# Mutating a minibinder against a DUF1492 domain-containing protein

A phenylalanine stands among arginines on one helix of our target, a DUF1492 domain-containing protein, putting a hydrophobic ring in the middle of a largely basic surface. Facing it is a helical minibinder of 82 residues. The structures and binding effects described here all come from computation rather than measurement.

Target sequence: MNIKTRLNNLRYFESKLNSLRQERIALRATVQKAQIYSDEPKSSKQGNKTEDLNVRIITKSEQIDKKMEKLWNERNETVQAIESLENPLENIIMRWYYINGCSRFEVMRKVNCSRTTFHRVKKSAIEHLEAKL

Starting binder: FSEAEVREMAPNEEGREKFVRKLLEAAADEDQDPFNIEQDYQEIMKFLAETYESAITDGGLSPEEAQEAVMEELIKIAKMFE

That ring is target Phe105, and the binder surrounds it with Ile44 and Phe47 from helix 3 and Ile77, Met80 and Phe81 from helix 4. Next door, target Arg104 pairs with binder Asp29 and Asp40. Each mutant is made from, and compared with, the best design so far, beginning with this one.

## Ala27 to Asp and Phe81 to Arg

Ala27 to Asp with Phe81 to Arg is predicted to be strongly affinity-reducing. Binder Ala27, in helix 2, normally hydrogen-bonds through its backbone to target Arg104, while Phe81 lies against target Arg104, Phe105, Met108 and Arg115. The mutant cannot be placed reliably on the target. An arginine would plausibly be unwelcome among those positive charges, but the two mutations cannot be judged separately.

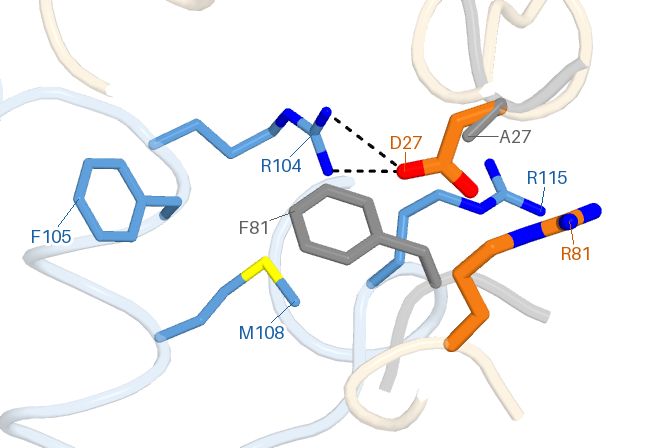
Binder Phe81 to Arg and Ala27 to Asp with target Arg104, Phe105, Met108 and Arg115, showing old side chains in gray, new ones in orange and target residues in blue. Only one of the repeated predictions is pictured each time, with dashes for its possible hydrogen bonds; the text goes by what most predictions agree on, which may be fewer bonds.

## Asp29 to Met and Asp31 to Glu

With Asp29 to Met and Asp31 to Glu in place, the binder is expected to fall far short of the starting design. Before mutation, binder Asp29 forms salt bridges with target Arg104 and Arg115 and a hydrogen bond with His119, and its loop neighbour Asp31 pairs with target Lys4. Afterwards no convincing complex emerges. I suspect the lost charge at position 29, although the longer acid at 31 could contribute.

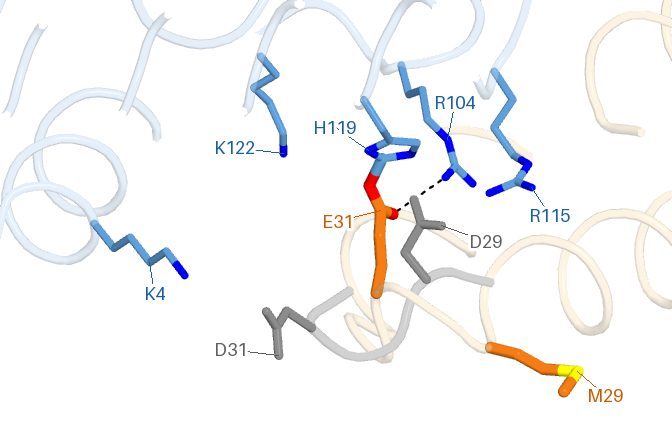
Binder Asp29 to Met and Asp31 to Glu with target Lys4, Arg104, Arg115, His119 and Lys122.

## Phe35 to Glu

According to the structural model, Phe35 to Glu decreases binding. The original ring, in binder helix 3, rests against target Tyr12, which the glutamate only grazes. The hydrogen bond from binder Ala27 to target Arg104 also disappears. A carboxylate is probably a poor substitute for a flat, nonpolar face beside a tyrosine ring.

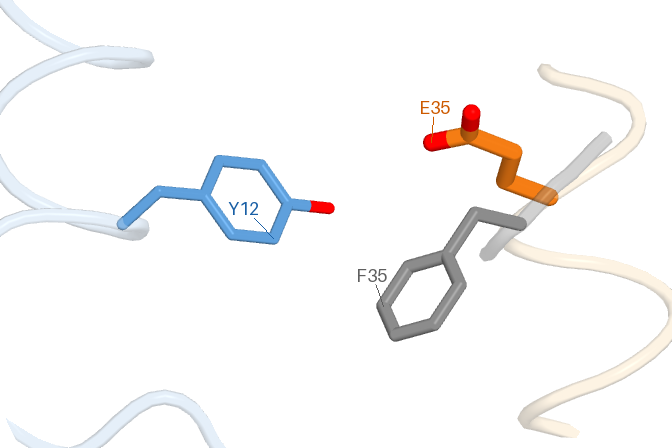
Binder Phe35 to Glu beside target Tyr12.

## Phe81 to Asp

My guess from the model is that Phe81 to Asp greatly weakens binding. The binder loses the ring that lies between target Phe105, Met108 and the flanking arginines, and it no longer docks in a trustworthy way. An acid might seem suited to such basic surroundings, but arginines also offer hydrocarbon stems and flat faces, and this spot seems to need nonpolar bulk.

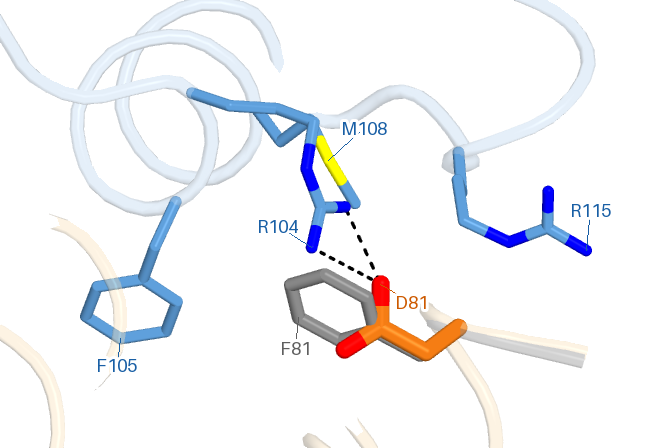
Binder Phe81 to Asp with target Arg104, Phe105, Met108 and Arg115.

## Phe35 to Met

Phe35 to Met gives a worse predicted binder. Methionine makes only glancing contact with target Tyr12, and hydrogen bonds are lost from binder Ala27 to target Arg104 and from binder Gln39 to the target Gly101 backbone. Hydrophobicity alone therefore seems insufficient here, perhaps because a flexible chain cannot reproduce a ring's shape.

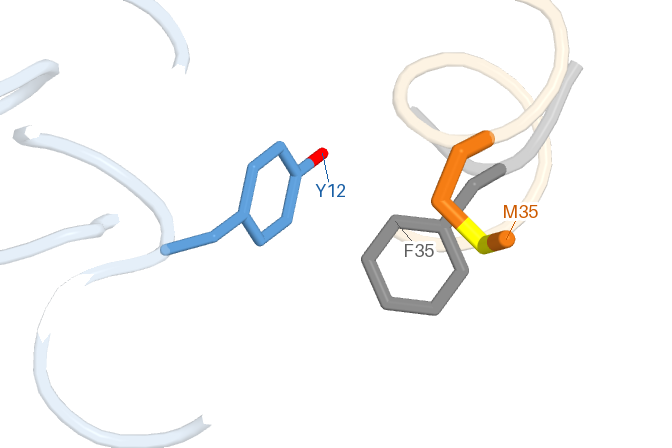
Binder Phe35 to Met beside target Tyr12.

## Glu43 to Ser

Glu43 to Ser is computed to be affinity-enhancing. The glutamate, in binder helix 3, lies against target Ser103 and Glu106, bringing like charges together. Serine keeps contact with Glu106 and hydrogen-bonds to Ser103. Relief of repulsion and the new bond probably outweigh the loss of a hydrogen bond between binder Gln32 and target Arg104. This mutant becomes the best design so far, and Ser43 is carried forward.

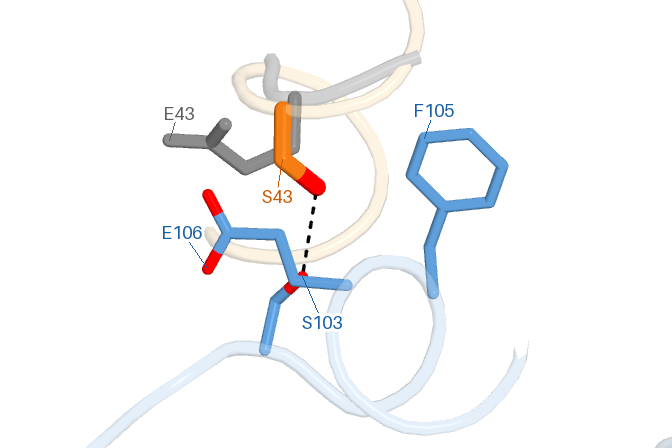
Binder Glu43 to Ser with target Ser103, Phe105 and Glu106.

## Leu24 to Trp and Ala28 to Tyr

With Leu24 to Trp and Ala28 to Tyr, the modelled binder badly underperforms the best design so far. Tryptophan leans on target Arg104, which leucine scarcely reached, and tyrosine brushes target Arg115, where alanine had no lasting contact. Meanwhile, binder Asp40 and Phe81 both lose their packing against Arg104. The added bulk may disturb an arginine that was already well accommodated.

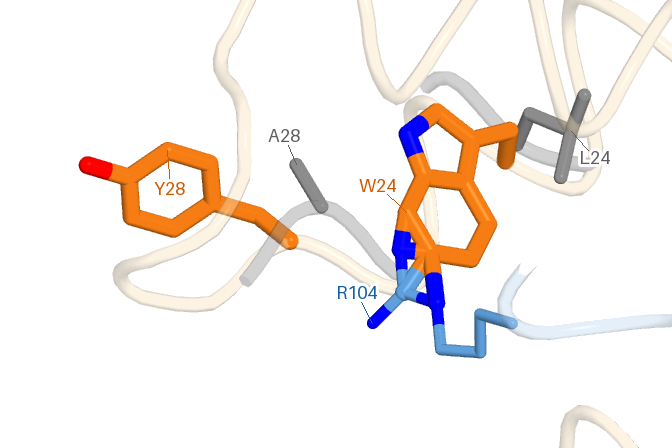
Binder Leu24 to Trp and Ala28 to Tyr with target Arg104.

## Asp29 to Glu

In the model, Asp29 to Glu leaves binding essentially unaffected. The aspartate touches and hydrogen-bonds to target His119 in the current complex. Glutamate keeps the packing but exchanges the hydrogen bond for a salt bridge to target Arg115, which also gains a bond to the backbone of binder Glu82. It looks like an even trade, and Asp29 stays.

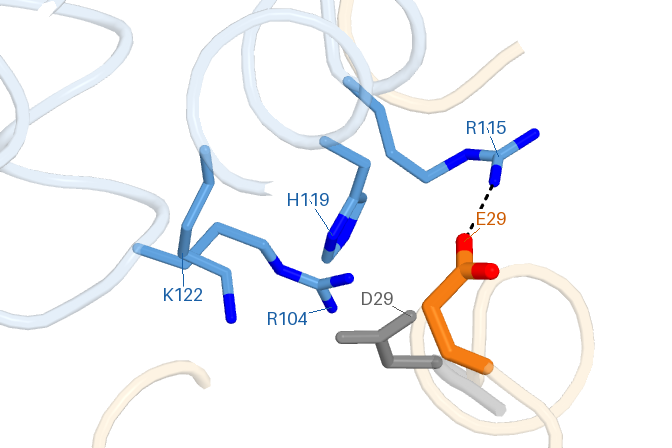
Binder Asp29 to Glu with target Arg104, Arg115, His119 and Lys122.

## Gln39 to Phe

I expect Gln39 to Phe to weaken binding severely. The glutamine, in binder helix 3, hydrogen-bonds to target Arg11 and the Gly101 backbone while resting on Ser103. Phenylalanine cannot make those bonds, and the binder adopts a different pose with the new ring against target Phe105. The amide probably helps hold the helix in register.

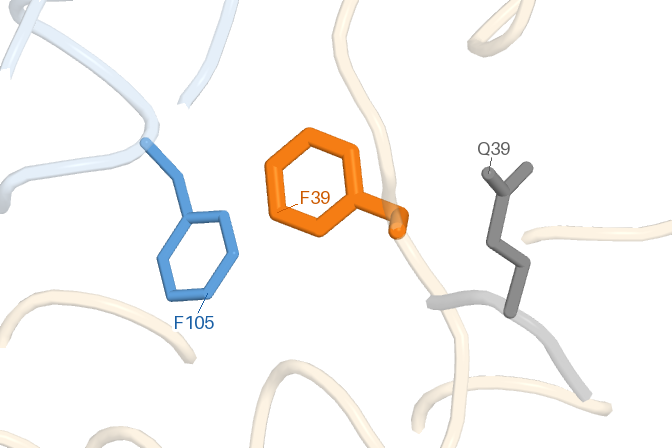
Binder Gln39 to Phe with target Phe105, the old binder superimposed on the new pose.

## Met9 to Leu

Met9 to Leu brings no appreciable change in predicted binding. Neither side chain makes a persistent target contact from this position in binder helix 1, so a conservative swap has little to act on. Met9 is retained.

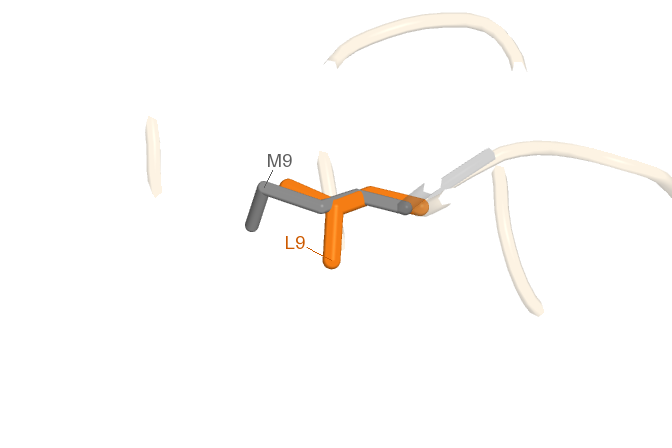
Binder Met9 to Leu, with no target residue near enough to draw.

## Phe35 to Tyr and Ile77 to Met

Phe35 to Tyr with Ile77 to Met is predicted to be roughly affinity-neutral. Methionine takes over the isoleucine's contact with target Phe105, though binder Met80 loses its own. Tyrosine only skims target Tyr12, just as glutamate and methionine did, so loosening that contact cannot fully explain their penalties. Keeping an aromatic ring may matter, or the second mutation may compensate. Neither is kept.

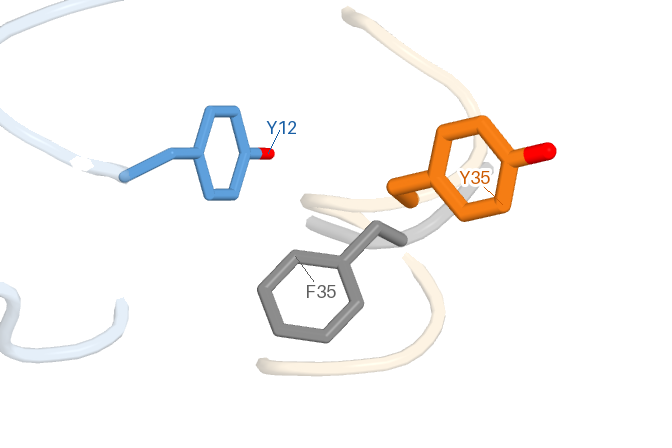
Binder Phe35 to Tyr beside target Tyr12.

## Asn36 to Phe and Ile44 to Trp

Carrying Asn36 to Phe and Ile44 to Trp, the binder is expected to trail the best design so far by a wide margin. The asparagine's hydrogen bonds to target Arg11, Tyr12 and Tyr97 give way to simple packing against Arg11 and Tyr12. Tryptophan still meets target Phe105, but the binder shifts and its Met80 leaves that ring. Lost polar bonds, crowding or both could be responsible.

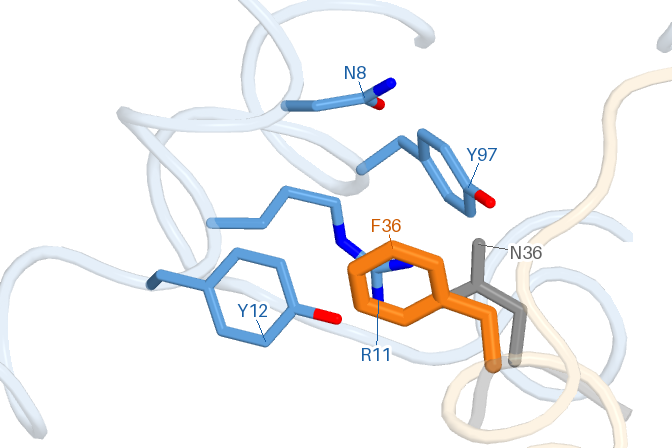
Binder Asn36 to Phe with target Asn8, Arg11, Tyr12 and Tyr97.

## Phe47 to Asp

The model indicates that Phe47 to Asp sharply decreases binding. The phenylalanine lies against target Phe105 and Arg109. Aspartate still touches Phe105 and forms a salt bridge with Arg109, as does binder Glu73. Those new pairs look attractive, but they probably fail to repay the cost of stripping water from a carboxylate beside a hydrophobic ring.

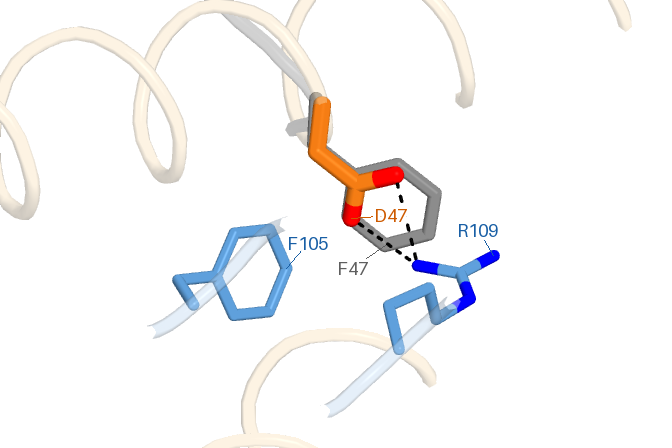
Binder Phe47 to Asp with target Phe105 and Arg109.

## Asn36 to Thr and Ser43 to Glu

My reading of the prediction is that Asn36 to Thr with Ser43 to Glu weakens binding. Threonine hardly reaches target Tyr12 and Tyr97 and makes none of the asparagine's hydrogen bonds. Glutamate gives up the bond to target Ser103 and puts negative charge back beside Glu106. The reversal at binder position 43 could be enough by itself, so the threonine's share is uncertain.

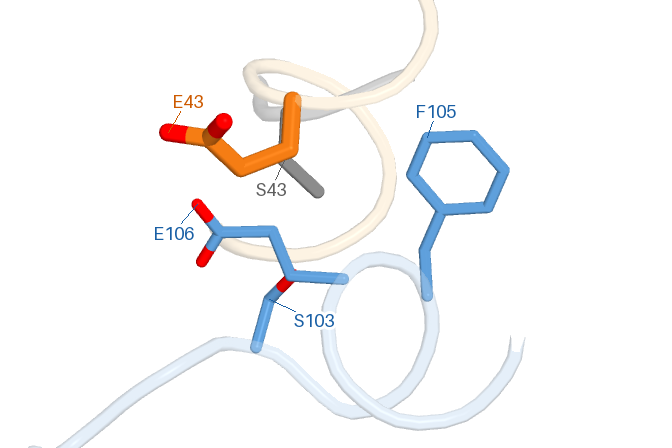
Binder Ser43 to Glu with target Ser103, Phe105 and Glu106.

## Asp33 to Glu and Ile77 to Trp

Asp33 to Glu with Ile77 to Trp makes a much worse binder in the model. Binder residue 33 moves from the edge of target Tyr12 to a salt bridge with Lys122, while tryptophan maintains contact with target Phe105. The loop changes partners: binder Glu30 pairs with target Arg115, and binder Asp31 with both Arg104 and Arg115. However, binder Asp29 leaves target His119, and binder Asn36 loses its bond to target Arg11. Either mutation could drive this rearrangement, and again extra salt bridges bring no net benefit.

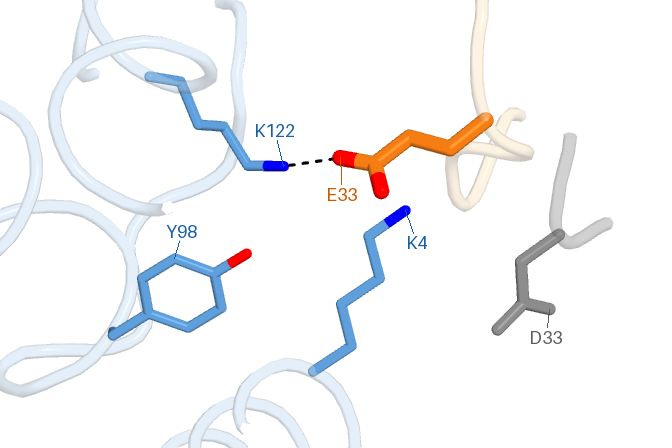
Binder Asp33 to Glu with target Lys4, Tyr98 and Lys122, the old binder superimposed on the new pose.

## Phe47 to Pro

Phe47 to Pro is computed to be about affinity-neutral. Proline loses the ring's contact with target Phe105 and only brushes Arg109, and binder Asn36 drops its bond to target Tyr12. The contacts do not explain this tolerance, particularly for a proline in a helix. It does suggest that aspartate's penalty here came more from its charge than from the missing ring. Phe47 stays.

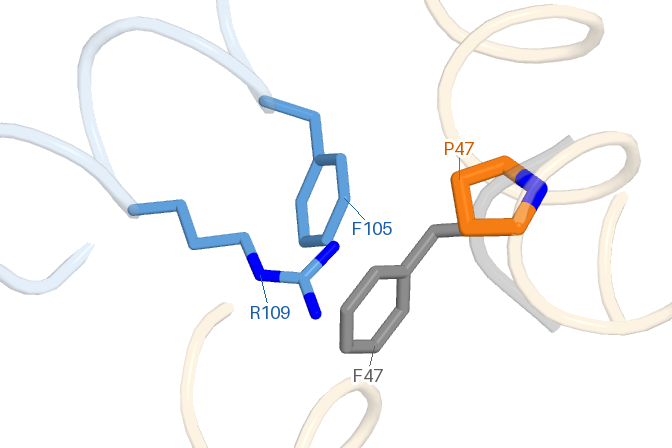
Binder Phe47 to Pro with target Phe105 and Arg109.

## Gln32 to Met and Lys76 to Arg

With Gln32 to Met and Lys76 to Arg in place, the binder is predicted to outbind the best design so far. The loop glutamine has no stable target partner at this stage, whereas methionine settles against target Arg104 and His119. Binder Asp31 gains a salt bridge to target Lys122, although binder Asn36 and Met80 lose their links to target Tyr12 and Phe105, respectively. Position 76, in binder helix 4, makes no sustained contact with either side chain. Methionine is thus the likelier contributor, but no mutant isolates it. Both mutations are carried forward.

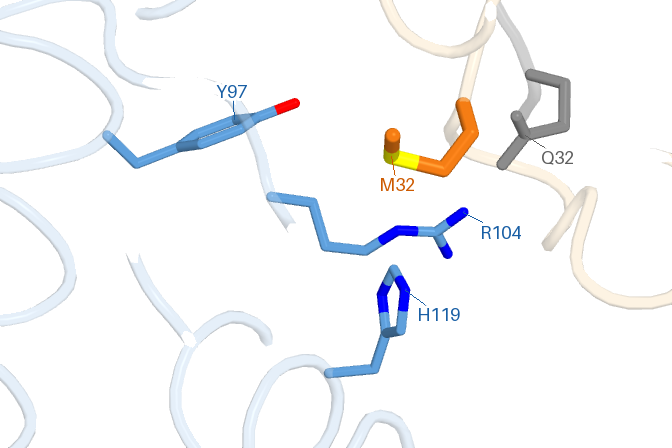
Binder Gln32 to Met with target Tyr97, Arg104 and His119.

## Ile37 to Gln and Ser43 to Ile

According to the model, Ile37 to Gln with Ser43 to Ile decreases binding. Glutamine turns a marginal contact with target Arg104 into a hydrogen bond. The new isoleucine presses on target Phe105 and Glu106 but cannot bond to Ser103, and binder Asp33 loses a hydrogen bond to target Tyr12. This fits a preference for a small polar residue at position 43, though position 37 may share the cost.

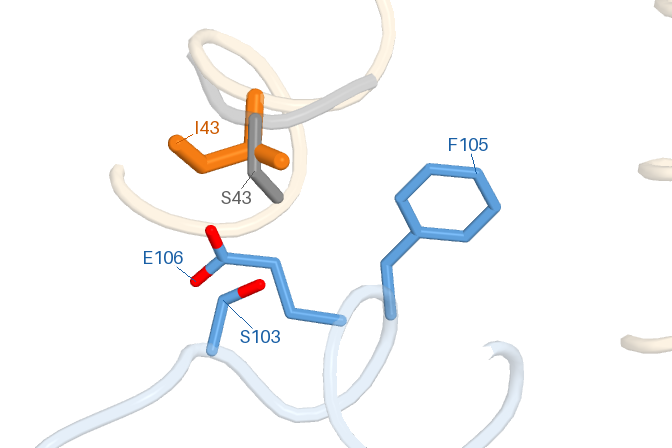
Binder Ser43 to Ile with target Ser103, Phe105 and Glu106.

## Leu24 to Ala and Ile44 to Ala

I expect Leu24 to Ala with Ile44 to Ala to weaken binding greatly. Locally little changes, since residue 24 still grazes target Arg104 and residue 44 still meets target Phe105. Elsewhere, binder Asp40 loses packing against target Arg104, as do binder Ala27 and Phe81 against target Arg115. Trimming these side chains may leave gaps that loosen the helices presenting the binding surface.

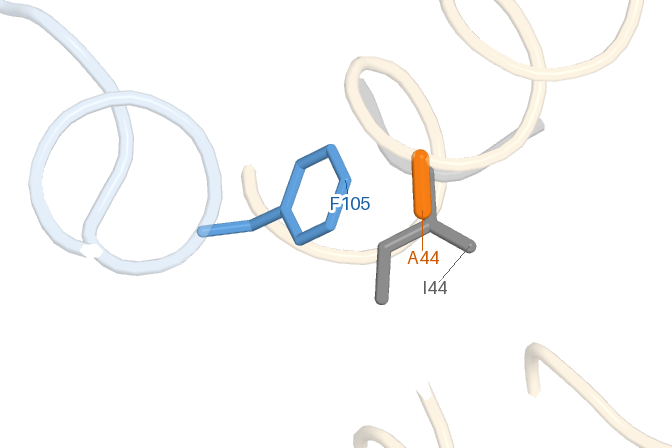
Binder Ile44 to Ala beside target Phe105.

## The resulting design: Gln32 to Met, Glu43 to Ser and Lys76 to Arg

The best design overall carries these three mutations. Its interface is modelled with confidence, and it is predicted to bind far better than the starting design.

Final binder: FSEAEVREMAPNEEGREKFVRKLLEAAADEDMDPFNIEQDYQSIMKFLAETYESAITDGGLSPEEAQEAVMEELIRIAKMFE

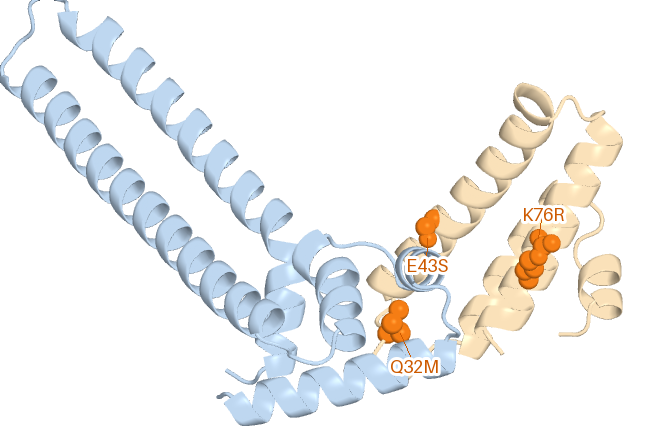
The whole final complex, with the target pale blue, the binder pale orange and the changed binder side chains Met32, Ser43 and Arg76 as orange spheres.

## What this target wants from a binder

The predictions favor a hydrophobic cradle for target Phe105 and Met108, built from binder Ile44, Phe47, Ile77, Met80 and Phe81. The case for the ring at 81 is strongest, while 47 tolerates proline and 77 appears to accept methionine.

Around target Arg104, Arg115 and His119, they favor acids combined with nonpolar packing: binder Asp40 (never varied), either acid at 29, and methionine at 32, which arrived together with Arg76. Along binder helix 3, the preferred set is an aromatic at 35 near target Tyr12, amides at 36 and 39 for target Arg11, and a small, neutral serine at 43 beside target Ser103 and Glu106.

They argue against acids at binder positions 35, 43, 47 and 81, however basic the target looks, and against replacing Gln39 with a ring. Paired mutations also warn against tryptophan at 24, 44 or 77 and alanine at 24 and 44. A new salt bridge is no assurance of better predicted binding when it displaces existing contacts or puts charge against the target's central phenylalanine.